# Nanobody mutations against UPF0235 protein DRN85_06960

Target, UPF0235 protein DRN85_06960: MKVIRVRVASNARRDEVLNDGDEFRVYVRAPAVGGKANGAVVKLLAEFFDVRRSGVRIIRGVHSRDKVIEVDA

Starting nanobody, numbered sequentially along the chain: QVQLVESGGGMVQPGGSLRLSCAASGFWFELNNMSWVRRAPGKGPEWVSTINGKSGLLSYAESVEGRFTISRDNAKNTLYLQMNSLKPEDTALYYCAKTRYKTGRSVPDYWGQGTQVTVSS

Predicted complex (target, then binder):
């Protein structure tokens, strides 16, 4: 299990995940409205880490572009 | 700062073997998918192999499958490529690549200076 810091960009041109240093940058096409961006972030990180969606949990920053996320990795 | 330093290249005869190493730093190595990419003389980059960070799932270009084995040692932040049954067409500058995730696939994002592999008699 790992706890990572994530910076989210919503309404991005494409879905991307990259890591540089101790932070992940996550770009999602979904808008930052109605939980859509958060859902897209969880889905994308689950794909990136090759874990089930339940293995990716936003534990801080639900309403912020700066999130703390727990990963069953 | 992301740093990737390849080593282990050299000259070998056809049918020979080499093991390439890549020392990595400046990112969460164990959480990143890593790739080998090669550039033959006068050619553009060619993807060789990828190893997924968490799952360990391996993939290979058709031209090297069965002959090359990608592996990693997360305790040492090191990526490896074992190359067996080498052919003259494997001659290239080999790069270790850190990837980013796009649209369901890992693509190279950063790579080092490369290590030269030359296969000739």
């Amino acid at each position: 299990m790992k706890v990572i810091r994530v910076r989210v960009a919503s309404n991005a041109r494409r879905d991307e995940v990259l890591n540089d240093g101790d932070e992940f940058r996550v770009y999602v096409r979904a808008p930052a409205v109605g939980g859509k961006a958060n859902g897209a972030v969880v889905k994308l990180l689950a794909e990136f880490f090759d874990v089930r969606r339940s293995g990716v949990r936003i534990i801080r920053g639900v309403h912020s572009r700066d999130k703390v996320i727990e990963v069953d990795a | 700062q992301v740093q990737l330093v390849e080593s282990g290249g050299g000259m070998v005869q056809p049918g020979g073997s080499l093991r390439l190493s890549c020392a990595a730093s400046g990112f969460w190595f164990e959480l990143n998918n890593m790739s080998w990419v090669r550039r033959a003389p006068g050619k553009g980059p060619e993807w060789v192999s990828t190893i997924n960070g968490k799952s360990g799932l391996l993939s290979y270009a058709e031209s090297v499958e069965g002959r090359f084995t990608i592996s990693r040692d997360n305790a040492k932040n090191t990526l490896y490529l074992q190359m067996n049954s080498l052919k003259p067409e494997d001659t290239a500058l080999y790069y270790c690549a850190k990837t980013r995730y796009k649209t369901g696939r890992s693509v190279p994002d950063y790579w080092g200076q490369g290590t030269q592999v030359t296969v000739s008699s």

Every structure and binding outcome here comes from computation rather than experiment.

## CDR1 and the target's helical face

Which direction does affinity for the target move with the nanobody mutation L31I?

Prediction: Downward. Leu31, in CDR1, rests against the target's Phe24 and Phe49, while the isoleucine design has no reliable pose. Isoleucine is just as large and hydrophobic but branches nearer the backbone, so shape probably matters here. The starting sequence remains the working design, the reference that changes only when a mutation improves on it.

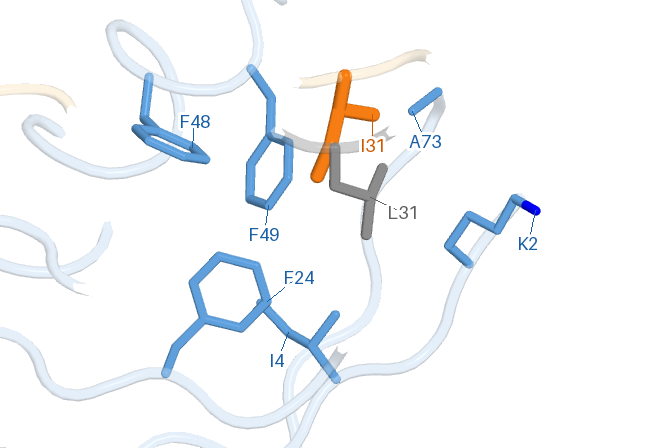
L31I, with the old side chain gray, the new one orange, and target Lys2, Ile4, Phe24, Phe48, Phe49 and Ala73 blue. Here and below, any dashes link polar atoms that lie close in one sampled model; the text follows the consensus of the predictions, so the two can differ.

Does binding survive N33K intact?

Prediction: Yes, and it improves. Asn33 in CDR1 makes no lasting contact with the target, whereas the longer, positive lysine forms a salt bridge with target Asp50. That pairing plausibly explains the gain, and N33K joins the working design.

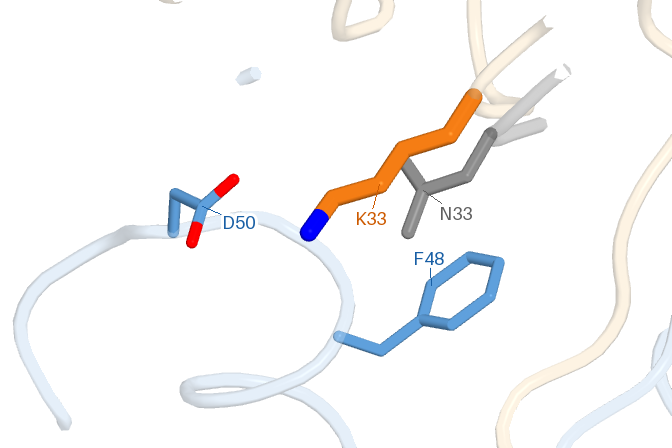
N33K beside target Phe48 and Asp50.

If we make L31N, do we lose affinity?

Prediction: Yes, affinity falls steeply. In the working design, Leu31 touches target Lys2 as well as Phe24 and Phe49. Asparagine has a similar outline, but its polar amide probably suits this greasy patch poorly, and the complex cannot be modelled with confidence.

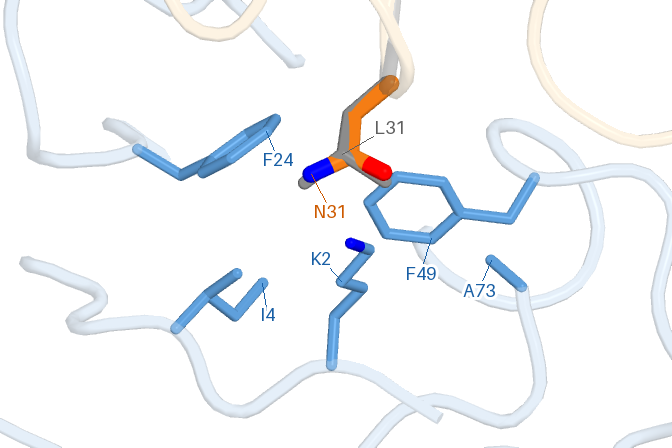
L31N laid onto the working design's pose, near target Lys2, Phe24 and Phe49.

## CDR3 and CDR1 along the target's strands

Imagine a binder that differs from the working design only by R100V. How would its affinity compare?

Prediction: It would be lower. Arg100 in CDR3 lies across target Glu16 and Leu18 and forms a salt bridge with the glutamate. Valine has neither the reach nor the charge, which may be why its design finds no clear binding position.

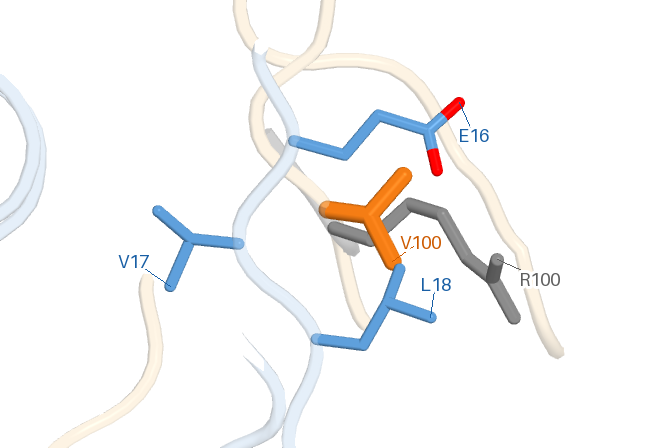
R100V with target Glu16, Val17 and Leu18.

Would the L31V design bind more weakly than the working design, or more strongly?

Prediction: Far more weakly, most likely. No dependable pose emerges. Valine keeps the position hydrophobic, but it is shorter and branched at the beta carbon, so it presumably cannot meet target Phe24 and Phe49 as leucine does.

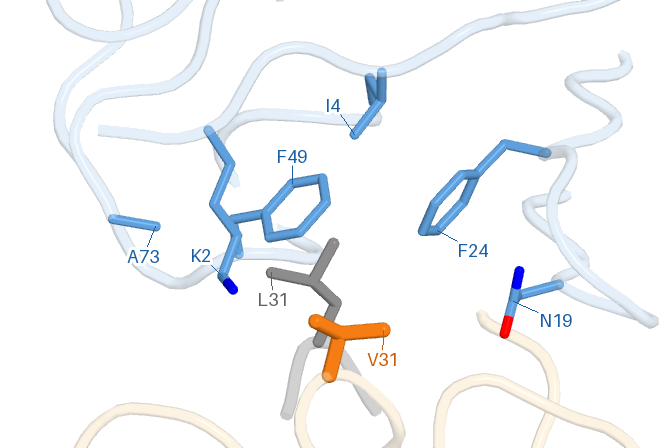
L31V among target residues including Lys2, Phe24 and Phe49.

How would you characterise the impact of R100F on the bound state?

Prediction: The bound state is greatly destabilised. Phenylalanine cannot replace arginine's salt bridge to target Glu16, and its rigid ring may fit badly where a flexible chain lay against target Leu18. The new pose is too uncertain to confirm a clash.

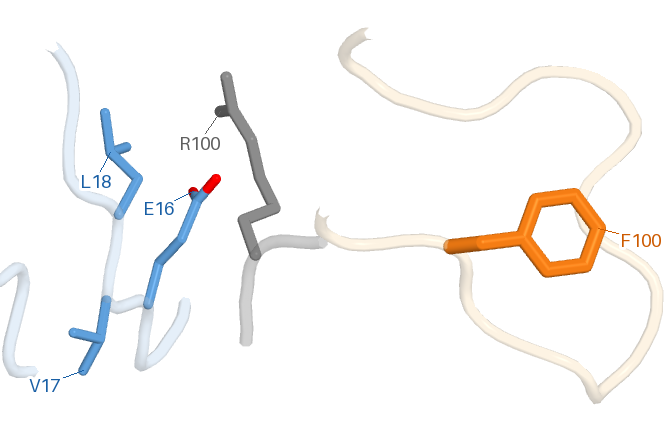
R100F laid onto the working design's pose, with target Glu16, Val17 and Leu18.

Which way does affinity move with N32E?

Prediction: Downward. Asn32 in CDR1 hydrogen-bonds to target Asn19, and with glutamate the binder's placement becomes uncertain. The extra length could spoil that bond, and a negative charge may be unwelcome on this largely acidic surface.

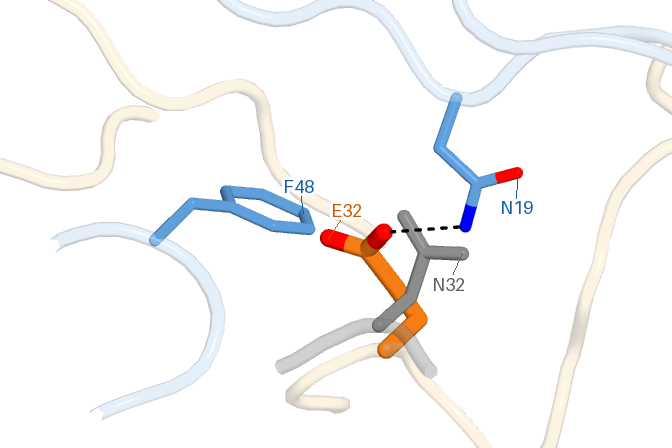
N32E near target Asn19 and Phe48.

Does binding come through K98D intact?

Prediction: No, it weakens sharply. Lys98 in CDR3 donates a hydrogen bond to the backbone of target Asn19 and forms a salt bridge with target Asp20. Aspartate can do neither and probably repels Asp20. No convincing complex results.

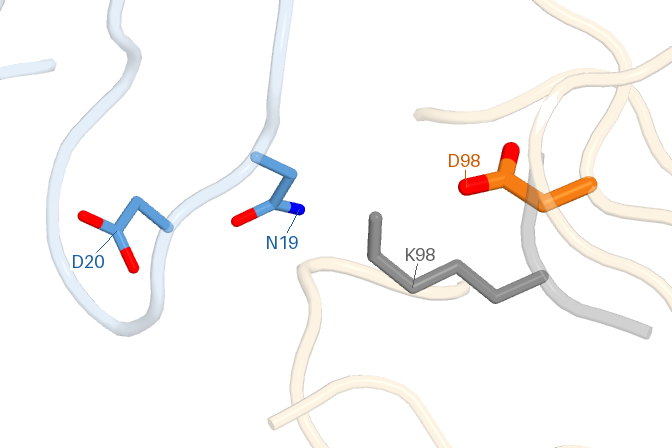
K98D with target Asn19 and Asp20.

If we make R100I, do we lose affinity?

Prediction: Yes, affinity falls. Isoleucine offers more hydrophobic surface than valine, yet its pose is also unsettled. Any packing it might make on target Leu18 apparently cannot replace arginine's reach and its charge pairing with target Glu16.

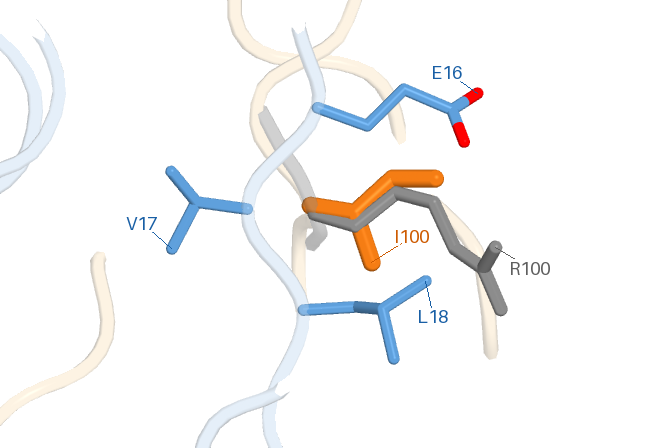
R100I beside target Glu16, Val17 and Leu18.

## CDR1 at the target's Asn19 loop

Suppose F27L is the only change to the working design. How does affinity compare?

Prediction: It is lower. Phe27 in CDR1 only grazes target Asn19 and Gly21, and leucine does the same. Elsewhere, binder Trp28 stops packing against target Asn19, while binder Thr103 gains contact with target Arg14. Phe27 may therefore act indirectly, by shaping its loop and positioning its neighbour.

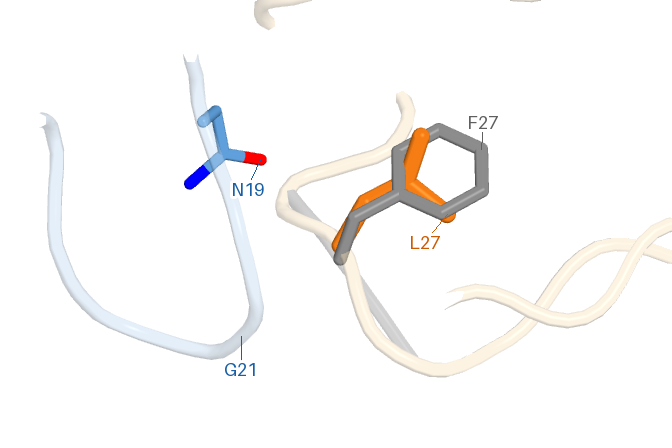
F27L near target Asn19 and Gly21.

Would F27W make binding weaker or stronger?

Prediction: Weaker, most likely. Tryptophan keeps an aromatic ring but yields no trustworthy pose, and Phe27's faint target contacts do not explain the loss. Since smaller and larger replacements both fare worse, phenylalanine may simply fit the loop better.

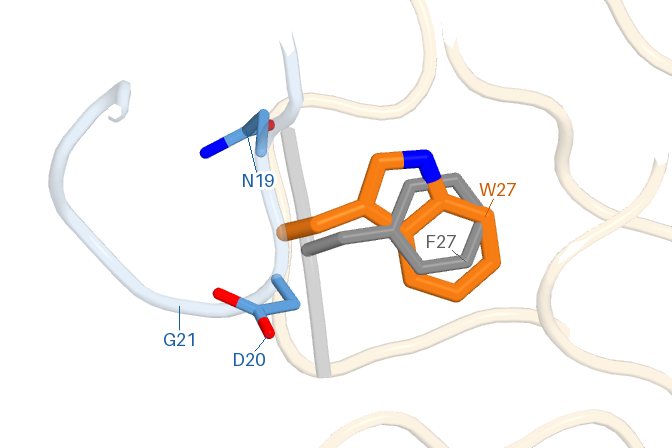
F27W with target Asn19, Asp20 and Gly21.

## Between the target's strands and helix

What does Y101R do to the bound state?

Prediction: It destabilises it. Tyr101 in CDR3 pairs backbone to backbone with target Val17, nestles against target Val17, Leu44, Glu47 and Phe48, and hydrogen-bonds to Glu47. Arginine could in principle pair with that glutamate, but the design has no well-defined pose. The mostly hydrophobic site seems better suited to a ring.

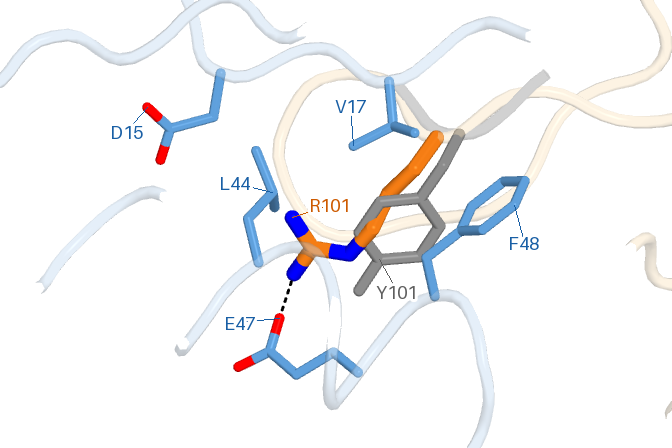
Y101R among target Asp15, Val17, Leu44, Glu47 and Phe48.

In which direction does L31D move affinity?

Prediction: Far downward. Leucine's contacts with target Lys2, Phe24 and Phe49 give way to an unreliable model. Burying a carboxylate against aromatic rings is probably too costly, even with a lysine nearby.

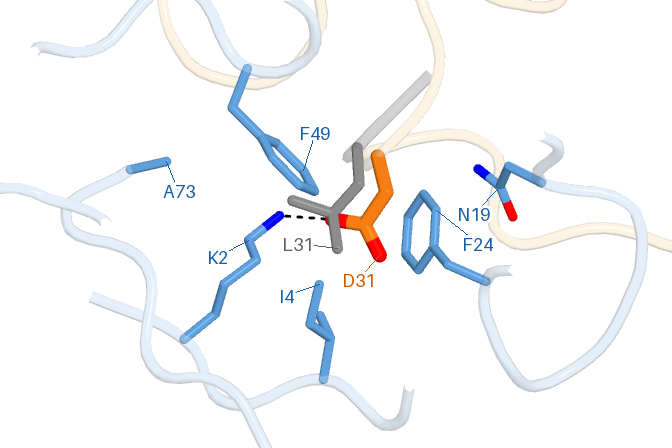
L31D near target residues including Lys2, Phe24 and Phe49.

Does binding survive R100T intact?

Prediction: No, it weakens. Threonine can hydrogen-bond, but it is short and neutral, and its design cannot be placed securely. Polarity alone seems no substitute for arginine's salt bridge to target Glu16 and its contact with target Leu18.

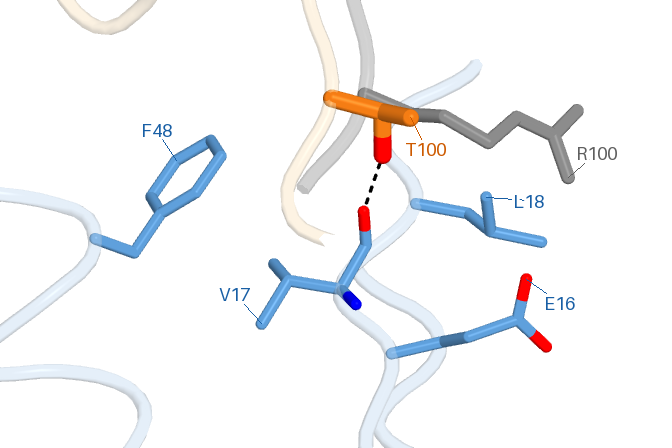
R100T with target Glu16, Val17, Leu18 and Phe48.

## Around the rim of the interface

If we make K54D, do we lose affinity?

Prediction: No, affinity is roughly kept. Lys54 in CDR2 leans on target Ala73, while aspartate makes no persistent contact. That touch at the target's chain end appears to contribute little. With no clear gain, the working design keeps lysine.

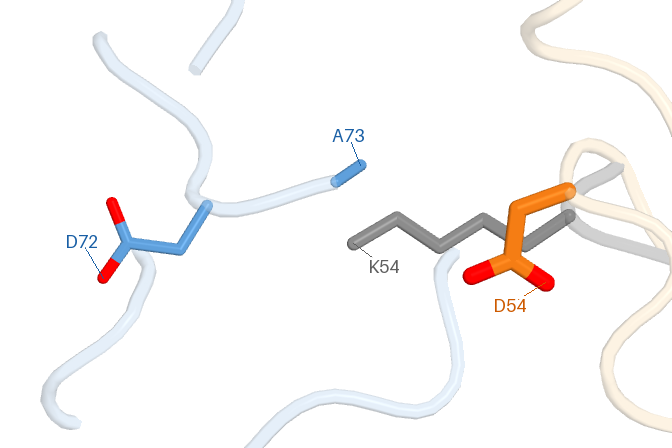
K54D beside target Asp72 and Ala73.

Imagine the working design with only K102S added. How would its affinity compare?

Prediction: It would be higher. Lys102 in CDR3 rests against target Glu16. Serine keeps that contact and adds a hydrogen bond to it, while binder Phe27 settles against target Asn19. The small hydroxyl side chain may allow a closer fit, and it removes a positive charge that lies near target Arg14 in the starting model. K102S is carried forward.

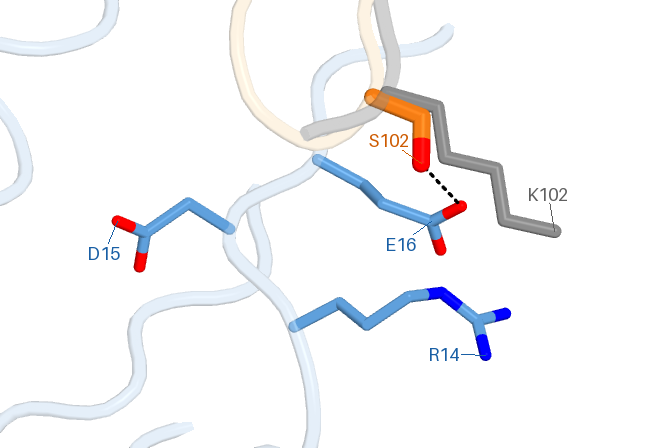
K102S with target Arg14, Asp15 and Glu16.

Would the S106W design bind more weakly than the working design, or more strongly?

Prediction: More strongly, most likely. Ser106 in CDR3 has no stable contact with the target, but tryptophan reaches target Phe48. Its broad ring probably buries hydrophobic surface that serine leaves exposed. S106W enters the working design.

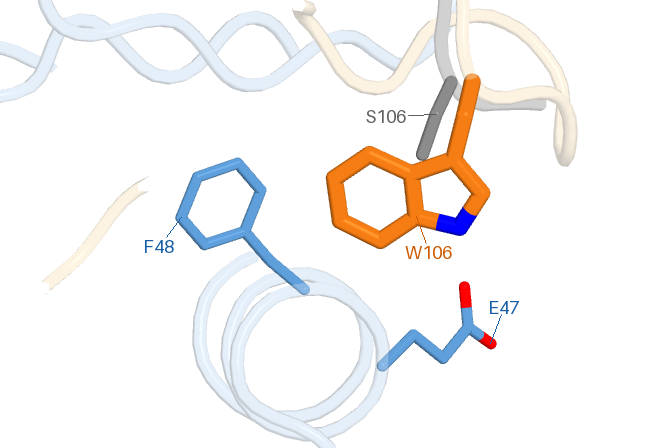
S106W near target Glu47 and Phe48.

How would you describe the effect of G26I on the bound state?

Prediction: It is essentially unaltered. Gly26 in CDR1 shares a backbone hydrogen bond with target Gly21, whereas isoleucine merely brushes target Asp20 and Gly21. Either the bond is worth little or the light contacts compensate. The working design keeps glycine.

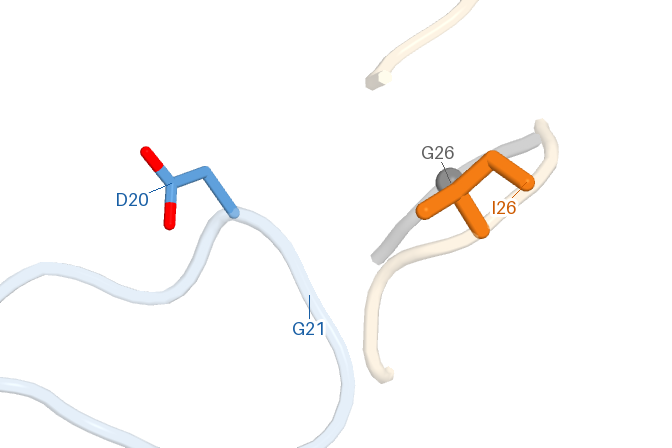
G26I beside target Asp20 and Gly21.

Which direction does affinity move with K33D?

Prediction: Steeply downward. In the current working design, Lys33 only skims target Asp50, so a lost salt bridge is unlikely to be the whole story. Aspartate leaves the pose in doubt, plausibly because it sets one negative charge near another. Lysine stays.

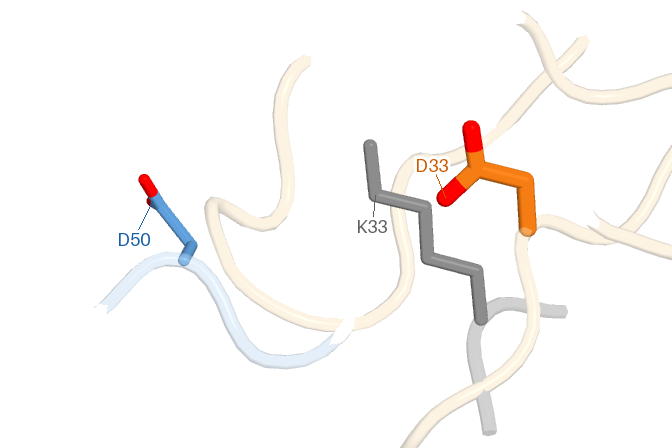
K33D with target Asp50.

## The interface as a whole

The best design carries N33K/K102S/S106W. It is predicted to bind far better than the start, and its interface is modelled with confidence.

Final sequence: QVQLVESGGGMVQPGGSLRLSCAASGFWFELNKMSWVRRAPGKGPEWVSTINGKSGLLSYAESVEGRFTISRDNAKNTLYLQMNSLKPEDTALYYCAKTRYSTGRWVPDYWGQGTQVTVSS

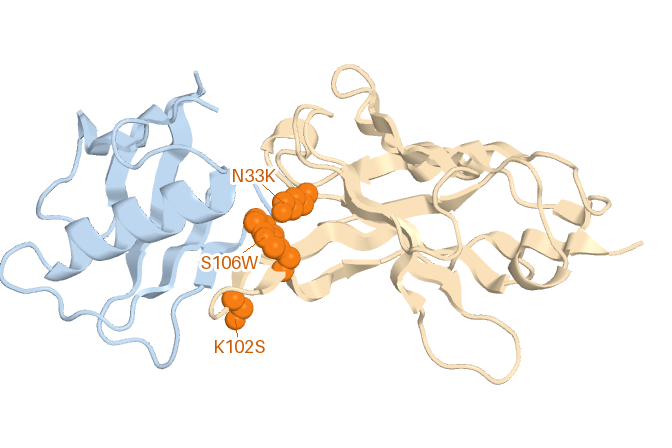
The final complex, with the target pale blue, the binder pale orange and the side chains changed by N33K/K102S/S106W as orange spheres.

The predictions favor well-fitted hydrophobic side chains on the target's aromatic patch. Binder Leu31 covers target Phe24 and Phe49, binder Tyr101 meets target Leu44 and Phe48 while hydrogen-bonding to Glu47, and binder Trp106 also contacts target Phe48.

Around that patch, they favor positive charges and hydrogen-bond partners for a largely acidic surface. These are binder Arg100 and Ser102 at target Glu16, binder Asn32 and Lys98 at the target's Asn19 loop, and binder Lys33 near target Asp50. Phenylalanine is preferred at binder position 27, perhaps for loop shape, while positions 26 and 54 each tolerate the one mutation tried.

In the binder, the predictions argue against acidic residues at 32, 33 and 98, polar or beta-branched residues at 31, uncharged replacements for Arg100, and arginine in place of the ring at 101.